Substitutions in a minibinder against a Burkholderiaceae secretion system apparatus protein

The target, a Burkholderiaceae secretion system apparatus protein or one domain of it, had this sequence: MDLQTQRRLEQFLRLSDLPSVRITPRMEFVVPPYRLYIEYLDERILLSLARQIEAPHRVVVLKSLLNRCQPARLQGVPLRAYVLRNHQVLSCSPAPESEVNHWIACYHTMRRLLDAHFGEN

The starting design, a three-helix minibinder of 67 residues, had this sequence: QKLSFEDILDIIEAFFKNNPNASEEEKEEFIRSLASDQYKAFGFTEEEIEKQIKELAELFLEEAKSQ

A model of the two together, with the target as the first chain:
């Protein structure tokens, strides 16, 4: 990971009110009710935001989320919806030259979409 | 004409309920045949799609057992 990418990740953490930690290629943050994953591979950032879904709701929530995300592309970057065991996940891989403000916008959009499935809060 | 991803999941759900004795491979192949193009449209790689097929198979298998 080059130094400029490390600095951009540090700025993303700071502007998103995340803990100031040593930058690594795979970072995890607990932001209740979510978990945020930040991965760096092949010069790309992958942002993943996960929320636990109770067993009786997993299929219906997945169907609803996929339906909403199909048309909801973020400035040409696909917003992906998927499952990982008992979690519903949204992920976005911004272009390598994208600005930190774009990463922040992706993160906030993913939070908003995950909240919409549960109504208010 | 193309099915929505929601329609595809409805078809997969029905398959798991109507074919409980289908092998794991048969269930995964059914999901792959219907869902792969939708995952490609979301920007998933082939490796990521295979992982999602396995996760969906587990999801629908658990749902079918609950009913």
């Amino acid at each position: 990971m080059d130094l400029q990418t490390q600095r951009r990740l540090e700025q993303f953490l700071r502007l998103s009110d995340l803990p100031s930690v040593r930058i690594t290629p795979r970072m995890e943050f607990v932001v209740p009710p979510y978990r945020l994953y930040i991965e760096y591979l092949d010069e790309r950032i992958l942002l993943s935001l996960a929320r636990q879904i109770e067993a009786p709701h997993r299929v219906v929530v997945l169907k609803s989320l996929l339906n909403r995300c199909q048309p909801a592309r973020l400035q040409g970057v696909p917003l992906r919806a998927y499952v990982l065991r008992n979690h519903q996940v949204l992920s976005c891989s911004p272009a390598p030259e994208s600005e930190v403000n774009h990463w922040i916008a992706c993160y906030h959009t993913m939070r908003r979409l995950l909240d919409a499935h549960f109504g208010e809060n | 004409q193309k099915l929505s991803f929601e329609d595809i999941l409805d078809i997969i759900e029905a398959f798991f309920k109507n074919n409980p004795n289908a092998s794991e491979e048969e269930k995964e192949e059914f999901i792959r045949s219907l869902a792969s193009d939708q995952y490609k449209a979301f920007g998933f790689t082939e490796e990521e799609i295979e992982k999602q097929i396995k996760e969906l198979a587990e999801l629908f298998l658990e749902e079918a057992k609950s009913q």

The site on the target combined a largely helical stretch (Arg58, Val59, Leu62, Lys63, Leu66, Asn67, and Cys69 to Pro71) with a strand running from Arg80 to Leu84. Both the structures and the effect of each sequence change were computed, and neither was measured. Each trial was made from, and compared with, the best design so far, called the reference.

In trial 1, under L9A/D10Y/F44Y, interaction with the target was predicted to be disfavoured. The substitutions shortened a leucine and replaced an acid in helix 1, and added a hydroxyl in the loop after helix 2. Neither this variant nor the starting design could be placed reliably on the target, so no contacts explained the result.

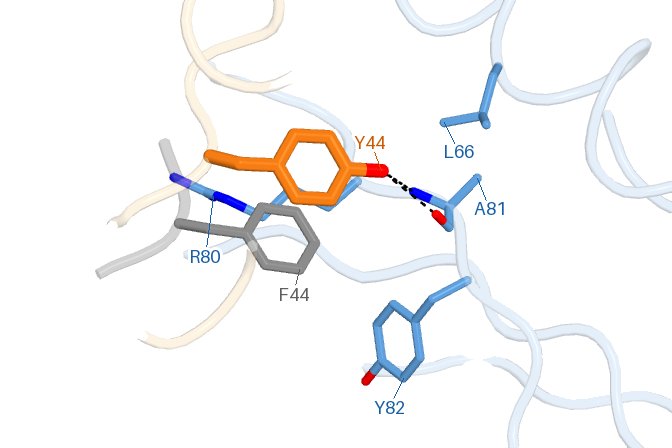
F44Y, with the old side chain gray, the new one orange, and target Leu66, Arg80, Ala81 and Tyr82 blue. Only one of the repeated predictions is pictured each time, with dashes for its possible hydrogen bonds; the discussion ignores those that don't recur across predictions.

For trial 2, F42E/Q52W/L59F, the direction of predicted binding was downward. Helix 2 traded a ring for an acid, while helix 3 gained bulky aromatics. The binding mode stayed uncertain, leaving the cause open.

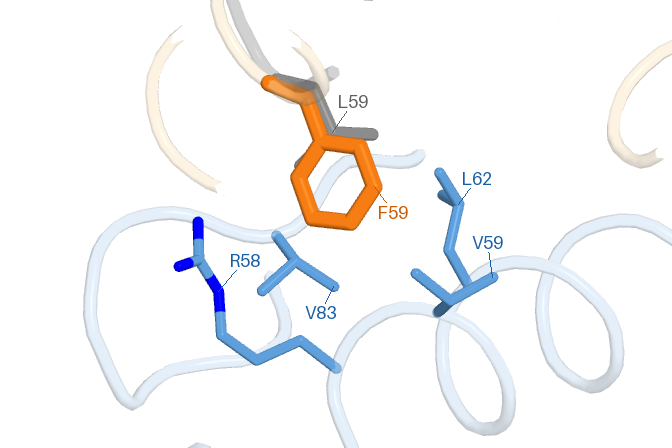
L59F near target Arg58, Val59, Leu62 and Val83, with the old binder laid onto the new pose.

With A41G/F60M in trial 3, the prediction was looser binding. Glycine tends to destabilize helices and may have done so in helix 2, but without a dependable pose this could not be separated from the loss of a ring in helix 3.

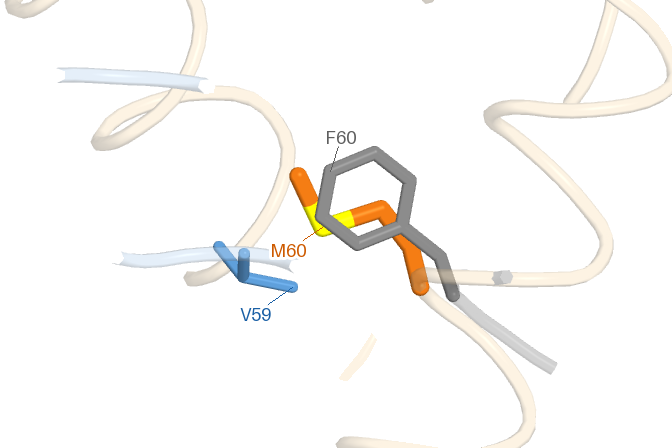
F60M beside target Val59.

Introducing F42W/F60A in trial 4 lowered the predicted affinity. It enlarged a ring in helix 2 and removed one from helix 3, and again gave no trustworthy contacts to interpret.

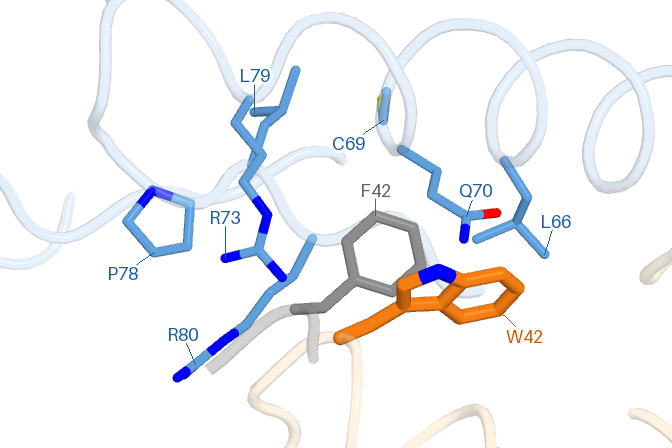
F42W among target residues including Leu66, Cys69, Gln70 and Arg80.

Edited by K27R/F42Y/F44Y in trial 5, the binder was predicted to bind more strongly, and it became the reference. A defined pose now emerged. Binder Tyr42 in helix 2 lay against target Cys69, Gln70 and Pro71, while binder Tyr44 in the following loop rested on target Arg80 and hydrogen-bonded to the backbone of target Ala81. Binder Arg27 made no consistent contact. The tyrosines, whose rings and hydroxyls suit a partly polar surface, were the likelier contributors, although neither was isolated and F44Y had also been part of the loss in trial 1.

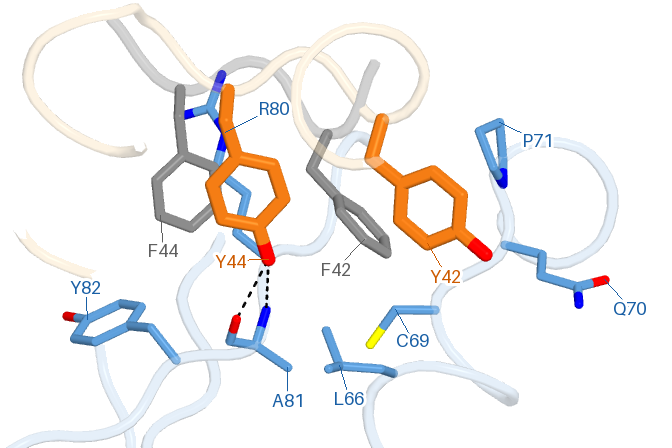
F42Y/F44Y with target Leu66, Cys69 to Pro71, and Arg80 to Tyr82.

In trial 6, Y39H/E55R was highly unfavourable for predicted binding. Binder Tyr39 had only grazed target Leu66, whereas Glu55 in helix 3 had lain along target Val83 and Leu84 and hydrogen-bonded to the backbone of target Arg85. The variant had no reliable pose. Reversing the charge so near a target arginine was a plausible cause.

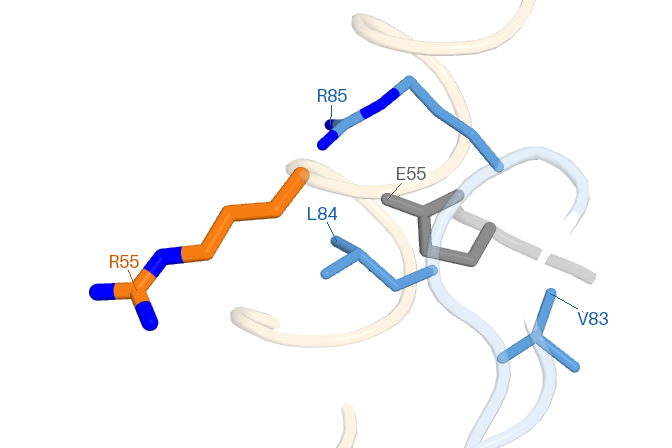
E55R near target Val83, Leu84 and Arg85, with the variant laid onto the earlier design's pose.

Under L9E/F60Y/E63Q in trial 7, the modelled interaction was strongly disfavoured. Leu9 in binder helix 1 had nestled against target Leu62 and Lys63, and Phe60 and Glu63 in helix 3 against target Val59. The variant could no longer be placed with confidence, perhaps because burying a carboxylate where leucine had sat carries a high cost in lost hydration.

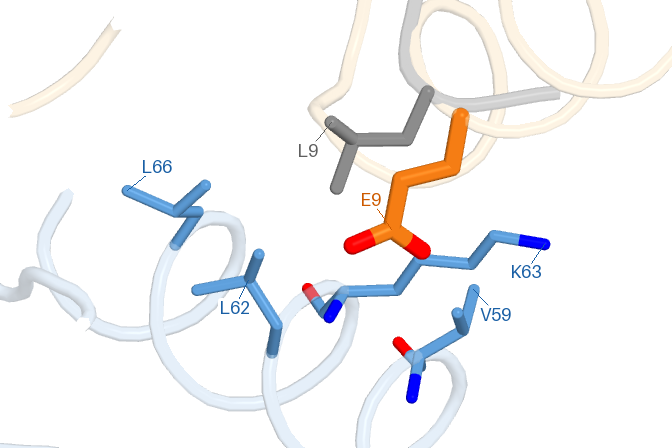
L9E near target Val59, Leu62, Lys63 and Leu66, with the variant overlaid on the earlier pose.

For trial 8, Y44R/E55R, predicted binding moved downward, and the pose became uncertain. Binder Tyr44 and Glu55 had both hydrogen-bonded to the target backbone, at opposite ends of the strand. Arginines in their places would have brought positive charge toward target Arg80 and Arg85, suggesting repulsion.

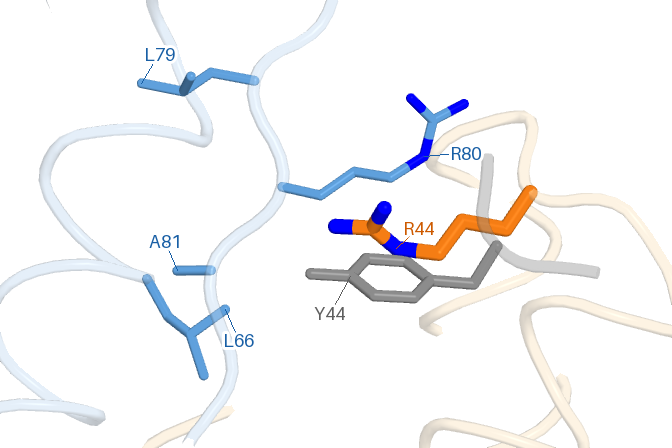
Y44R with target Leu66, Leu79, Arg80 and Ala81.

With F5A/D10E in trial 9, much looser binding was predicted. In helix 1, binder Phe5 had covered target Leu66 and binder Asp10 had formed a salt bridge with target Lys63; the variant had no settled placement. Glutamate preserved the charge, so removal of the ring seemed the likelier cause, though the longer acid may also have fitted poorly.

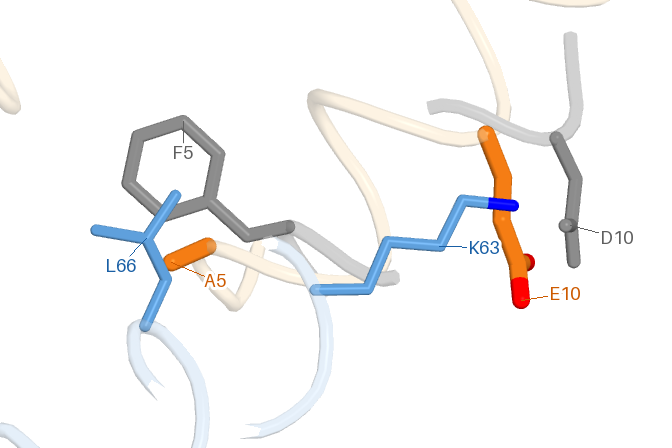
F5A/D10E beside target Lys63 and Leu66.

Introducing F5W/L56I in trial 10 kept the predicted affinity about the same, and the reference stood. Binder Trp5 still covered target Leu66 and also reached Asn67, while binder Glu6 lost its contact with target Lys63. Ile56 in helix 3 brushed target Leu62 and Val83 as lightly as leucine had. Both positions appeared to tolerate a similar hydrophobic side chain.

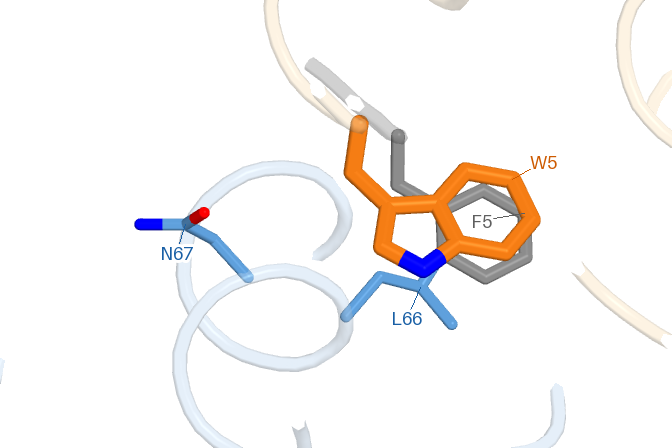
F5W beside target Leu66 and Asn67.

Edited by L9K/Q52D/E63D in trial 11, the binder was expected to bind far less strongly, and its pose was unresolved. A charge again replaced binder Leu9 beside target Leu62 and Lys63. In helix 3, Gln52 had contacted target Tyr82 and hydrogen-bonded to the backbone of Val83, and binder Glu63 had met target Val59. The shorter aspartates may have failed to reach these partners.

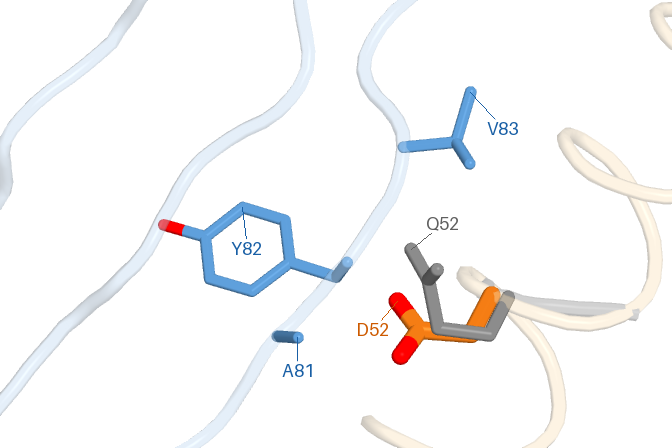
Q52D near target Ala81, Tyr82 and Val83, with the variant overlaid on the earlier pose.

In trial 12, E6K/E55M was highly favourable for predicted binding, and both substitutions were carried forward. Binder Met55 gave up glutamate's backbone hydrogen bond and settled against target Leu62, Tyr82 and Val83. A flexible nonpolar chain plausibly suited this hydrophobic patch between helix and strand. Binder Lys6 only skimmed target Asn67, where Glu6 had leaned on target Lys63.

The gain may also have come from shifts elsewhere. Binder Phe5 now reached target Asn67, binder Leu9 reached target Leu66, and binder Tyr42 hydrogen-bonded to the Asn67 backbone, although binder Gln52 let go of target Tyr82 and Val83.

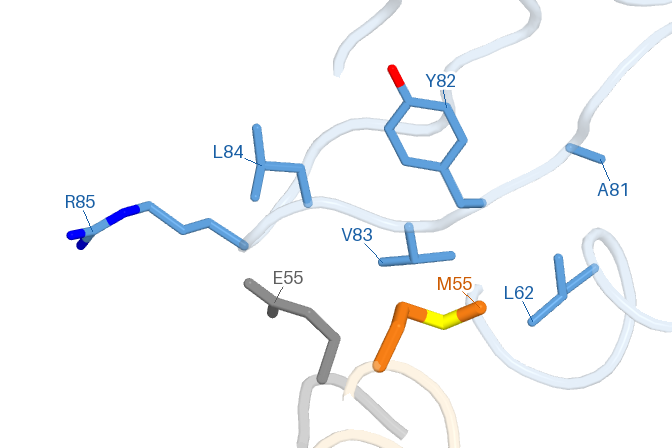
E55M with target Leu62 and Ala81 to Arg85.

Under Q52A/L56Q in trial 13, the computed interaction was strongly disfavoured. Binder Gln52 had hydrogen-bonded to the backbone of target Ala81, whereas alanine simply rested on target Tyr82. Binder Gln56 brought a polar amide into slight contact with target Leu62 and Leu66, and amid other rearrangements binder Leu9 left target Leu62. Either the missing hydrogen bond or the amide beside leucines could have accounted for the loss.

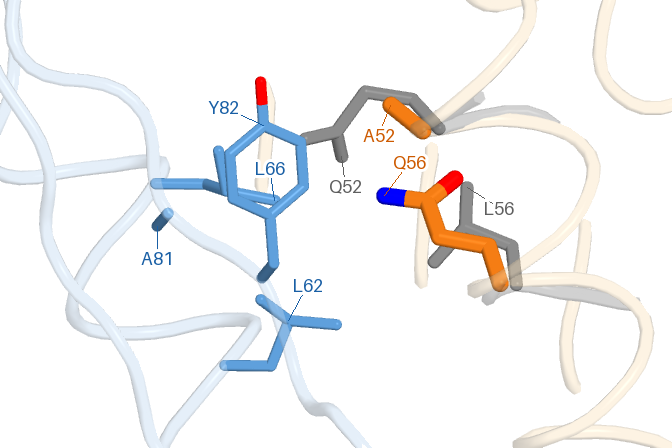
Q52A/L56Q with target Leu62, Leu66, Ala81 and Tyr82.

For trial 14, L9R/L59N, predicted binding went sharply downward, with no reliable pose. Binder Leu9 had sat among target Leu62, Lys63 and Leu66, and Leu59 in helix 3 against target Arg58 and Val59. Glutamate, lysine and arginine at position 9 had now each accompanied a large loss, suggesting that neither charge suited it, though none was tried alone.

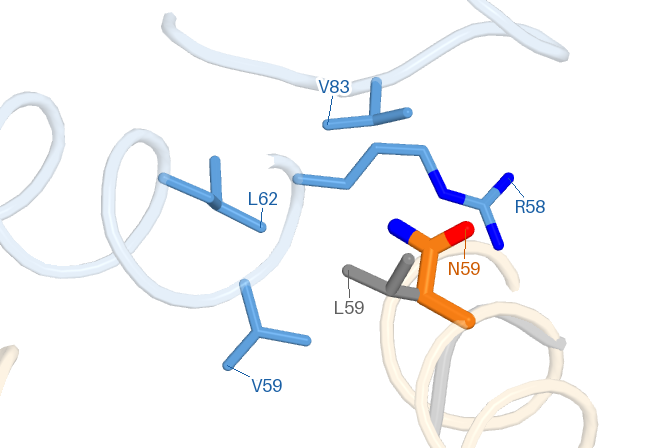
L59N near target Arg58, Val59, Leu62 and Val83, with the variant overlaid on the earlier pose.

With Q52H/E63H in trial 15, the prediction was tighter binding, and this variant became the reference. Binder His52 kept the hydrogen bond to the backbone of target Ala81 and added contact with Leu66 and Tyr82, probably because imidazole offers both a polar nitrogen and a flat face. Binder His63 met target Val59 as glutamate had, so its share was unclear. Elsewhere, binder Lys6 and Tyr42 gained backbone hydrogen bonds to target Asn67 and Arg80 respectively, and binder Lys51 reached target Tyr82. Target Asn67 lost its packing with Phe5 and its bond from Tyr42.

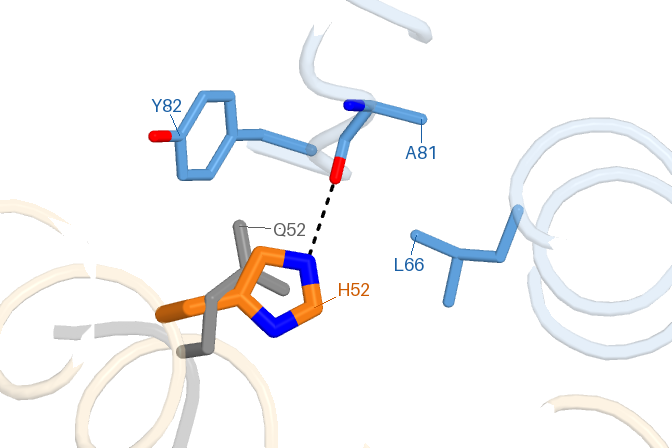
Q52H with target Leu66, Ala81 and Tyr82.

Introducing F5L/M55R/L56E in trial 16 greatly lowered the predicted affinity. Binder Arg55 retained target Tyr82 but lost methionine's contacts with Leu62 and Val83, and binder Glu56 lacked even leucine's light touch on Leu62. Binder Leu5 stayed on target Leu66, but the backbone hydrogen bonds from helix 1 to target Asn67 disappeared. Charged side chains seemed poorly matched to the patch around Leu62, in keeping with the earlier losses involving Arg55.

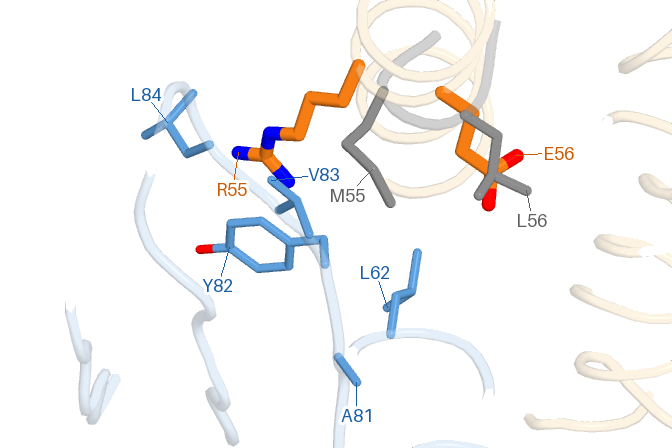
M55R/L56E with target Leu62 and Ala81 to Leu84.

Edited by K6N/E13R/Y42F in trial 17, the binder was predicted to bind far less strongly. Glu13 in helix 1 had formed a salt bridge with target Lys63, and arginine put a like charge there instead, the most evident liability. Binder Asn6 still contacted target Lys63 and hydrogen-bonded to Asn67. Binder Phe42 kept the ring contacts with target Cys69 to Pro71, but the backbone bond to Arg80 was absent, and binder Leu9 and His52 each lost some packing.

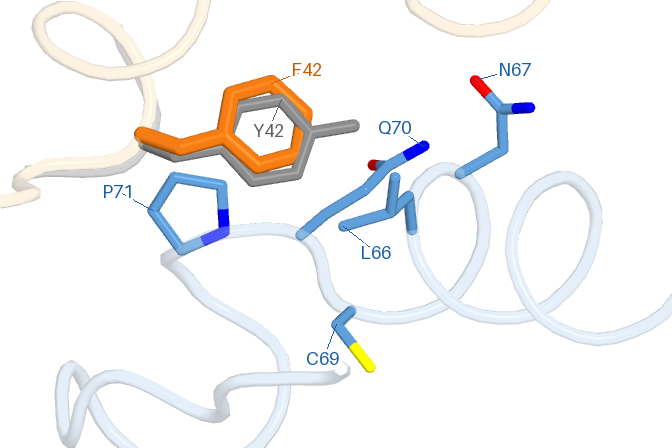
Y42F with target Leu66, Asn67, Cys69, Gln70 and Pro71.

In trial 18, S4T/S36T was roughly neutral for predicted binding and was not retained. Binder position 4, just before helix 1, grazed target Asn67 with either residue, and position 36 in helix 2 had no lasting contact. The added methyl groups apparently had little to engage.

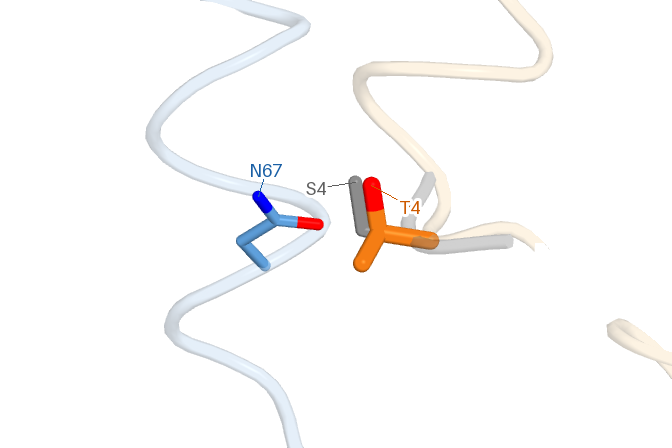
S4T beside target Asn67.

Under D10Y/H52E/F60L in trial 19, interaction was predicted to be strongly disfavoured. Binder Tyr10 replaced the salt bridge to target Lys63 with a glancing contact. Binder Glu52 only skimmed target Ala81 and Tyr82, losing histidine's packing and hydrogen bond, while binder Leu60 stayed on target Val59. Binder Tyr44 regained its bond to Ala81, but binder Leu9 slipped off target Leu62 and Leu66. The changes at positions 10 and 52 were the more probable causes.

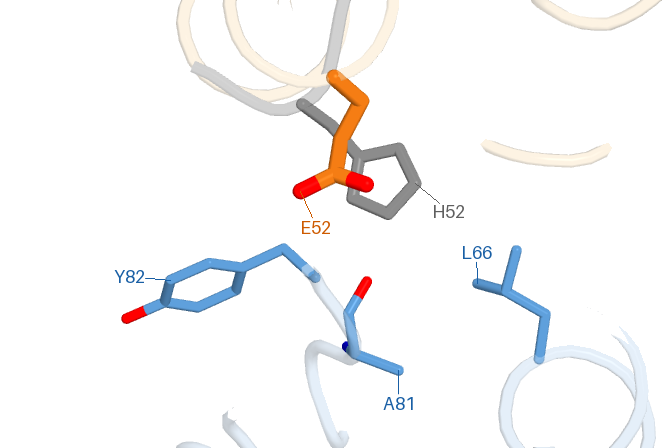
H52E with target Leu66, Ala81 and Tyr82.

The best design overall came from trial 15 and carried E6K/K27R/F42Y/F44Y/Q52H/E55M/E63H. It had a confidently modelled interface, far better predicted binding than the start, and this sequence: QKLSFKDILDIIEAFFKNNPNASEEEREEFIRSLASDQYKAYGYTEEEIEKHIKMLAELFLEHAKSQ

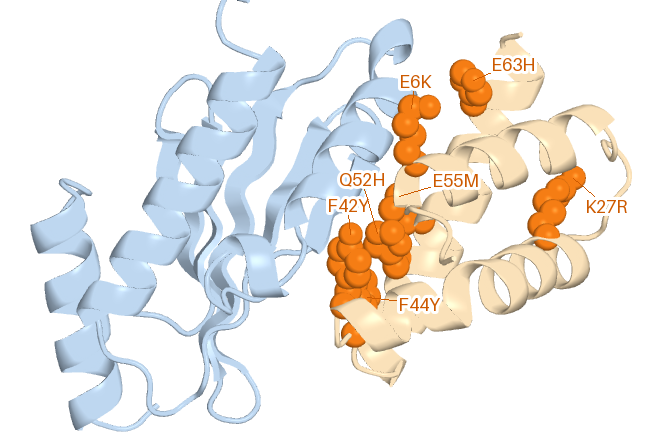
The whole final complex, with the target pale blue, the binder pale orange, and side chains that differ from the start as orange spheres.

The predictions favoured a binder that covered the hydrophobic centre of the site and paired acids with the basic residues around it. Because substitutions came in groups, each positional preference remained an inference. On helix 1, the favoured pattern was a large aromatic at position 5 over target Leu66, leucine at 9 against target Leu62 and Leu66, and Asp10 and Glu13 facing target Lys63. Tyrosines at binder positions 42 and 44 suited target Cys69 to Pro71 and Arg80 respectively.

On helix 3, the predictions favoured histidine at 52, which could both pack and hydrogen-bond to the target strand, and methionine at 55 against target Leu62, Tyr82 and Val83. Nonpolar residues at 56, 59 and 60 continued that surface toward target Val59, while binder Glu48 and Glu62, never varied, formed salt bridges with target Arg80 and Arg58. The predictions argued against charge at position 9, arginine at 13, 44 or 55, acids or alanine at 52, polar residues at 56 or 59, and removing the ring at 5.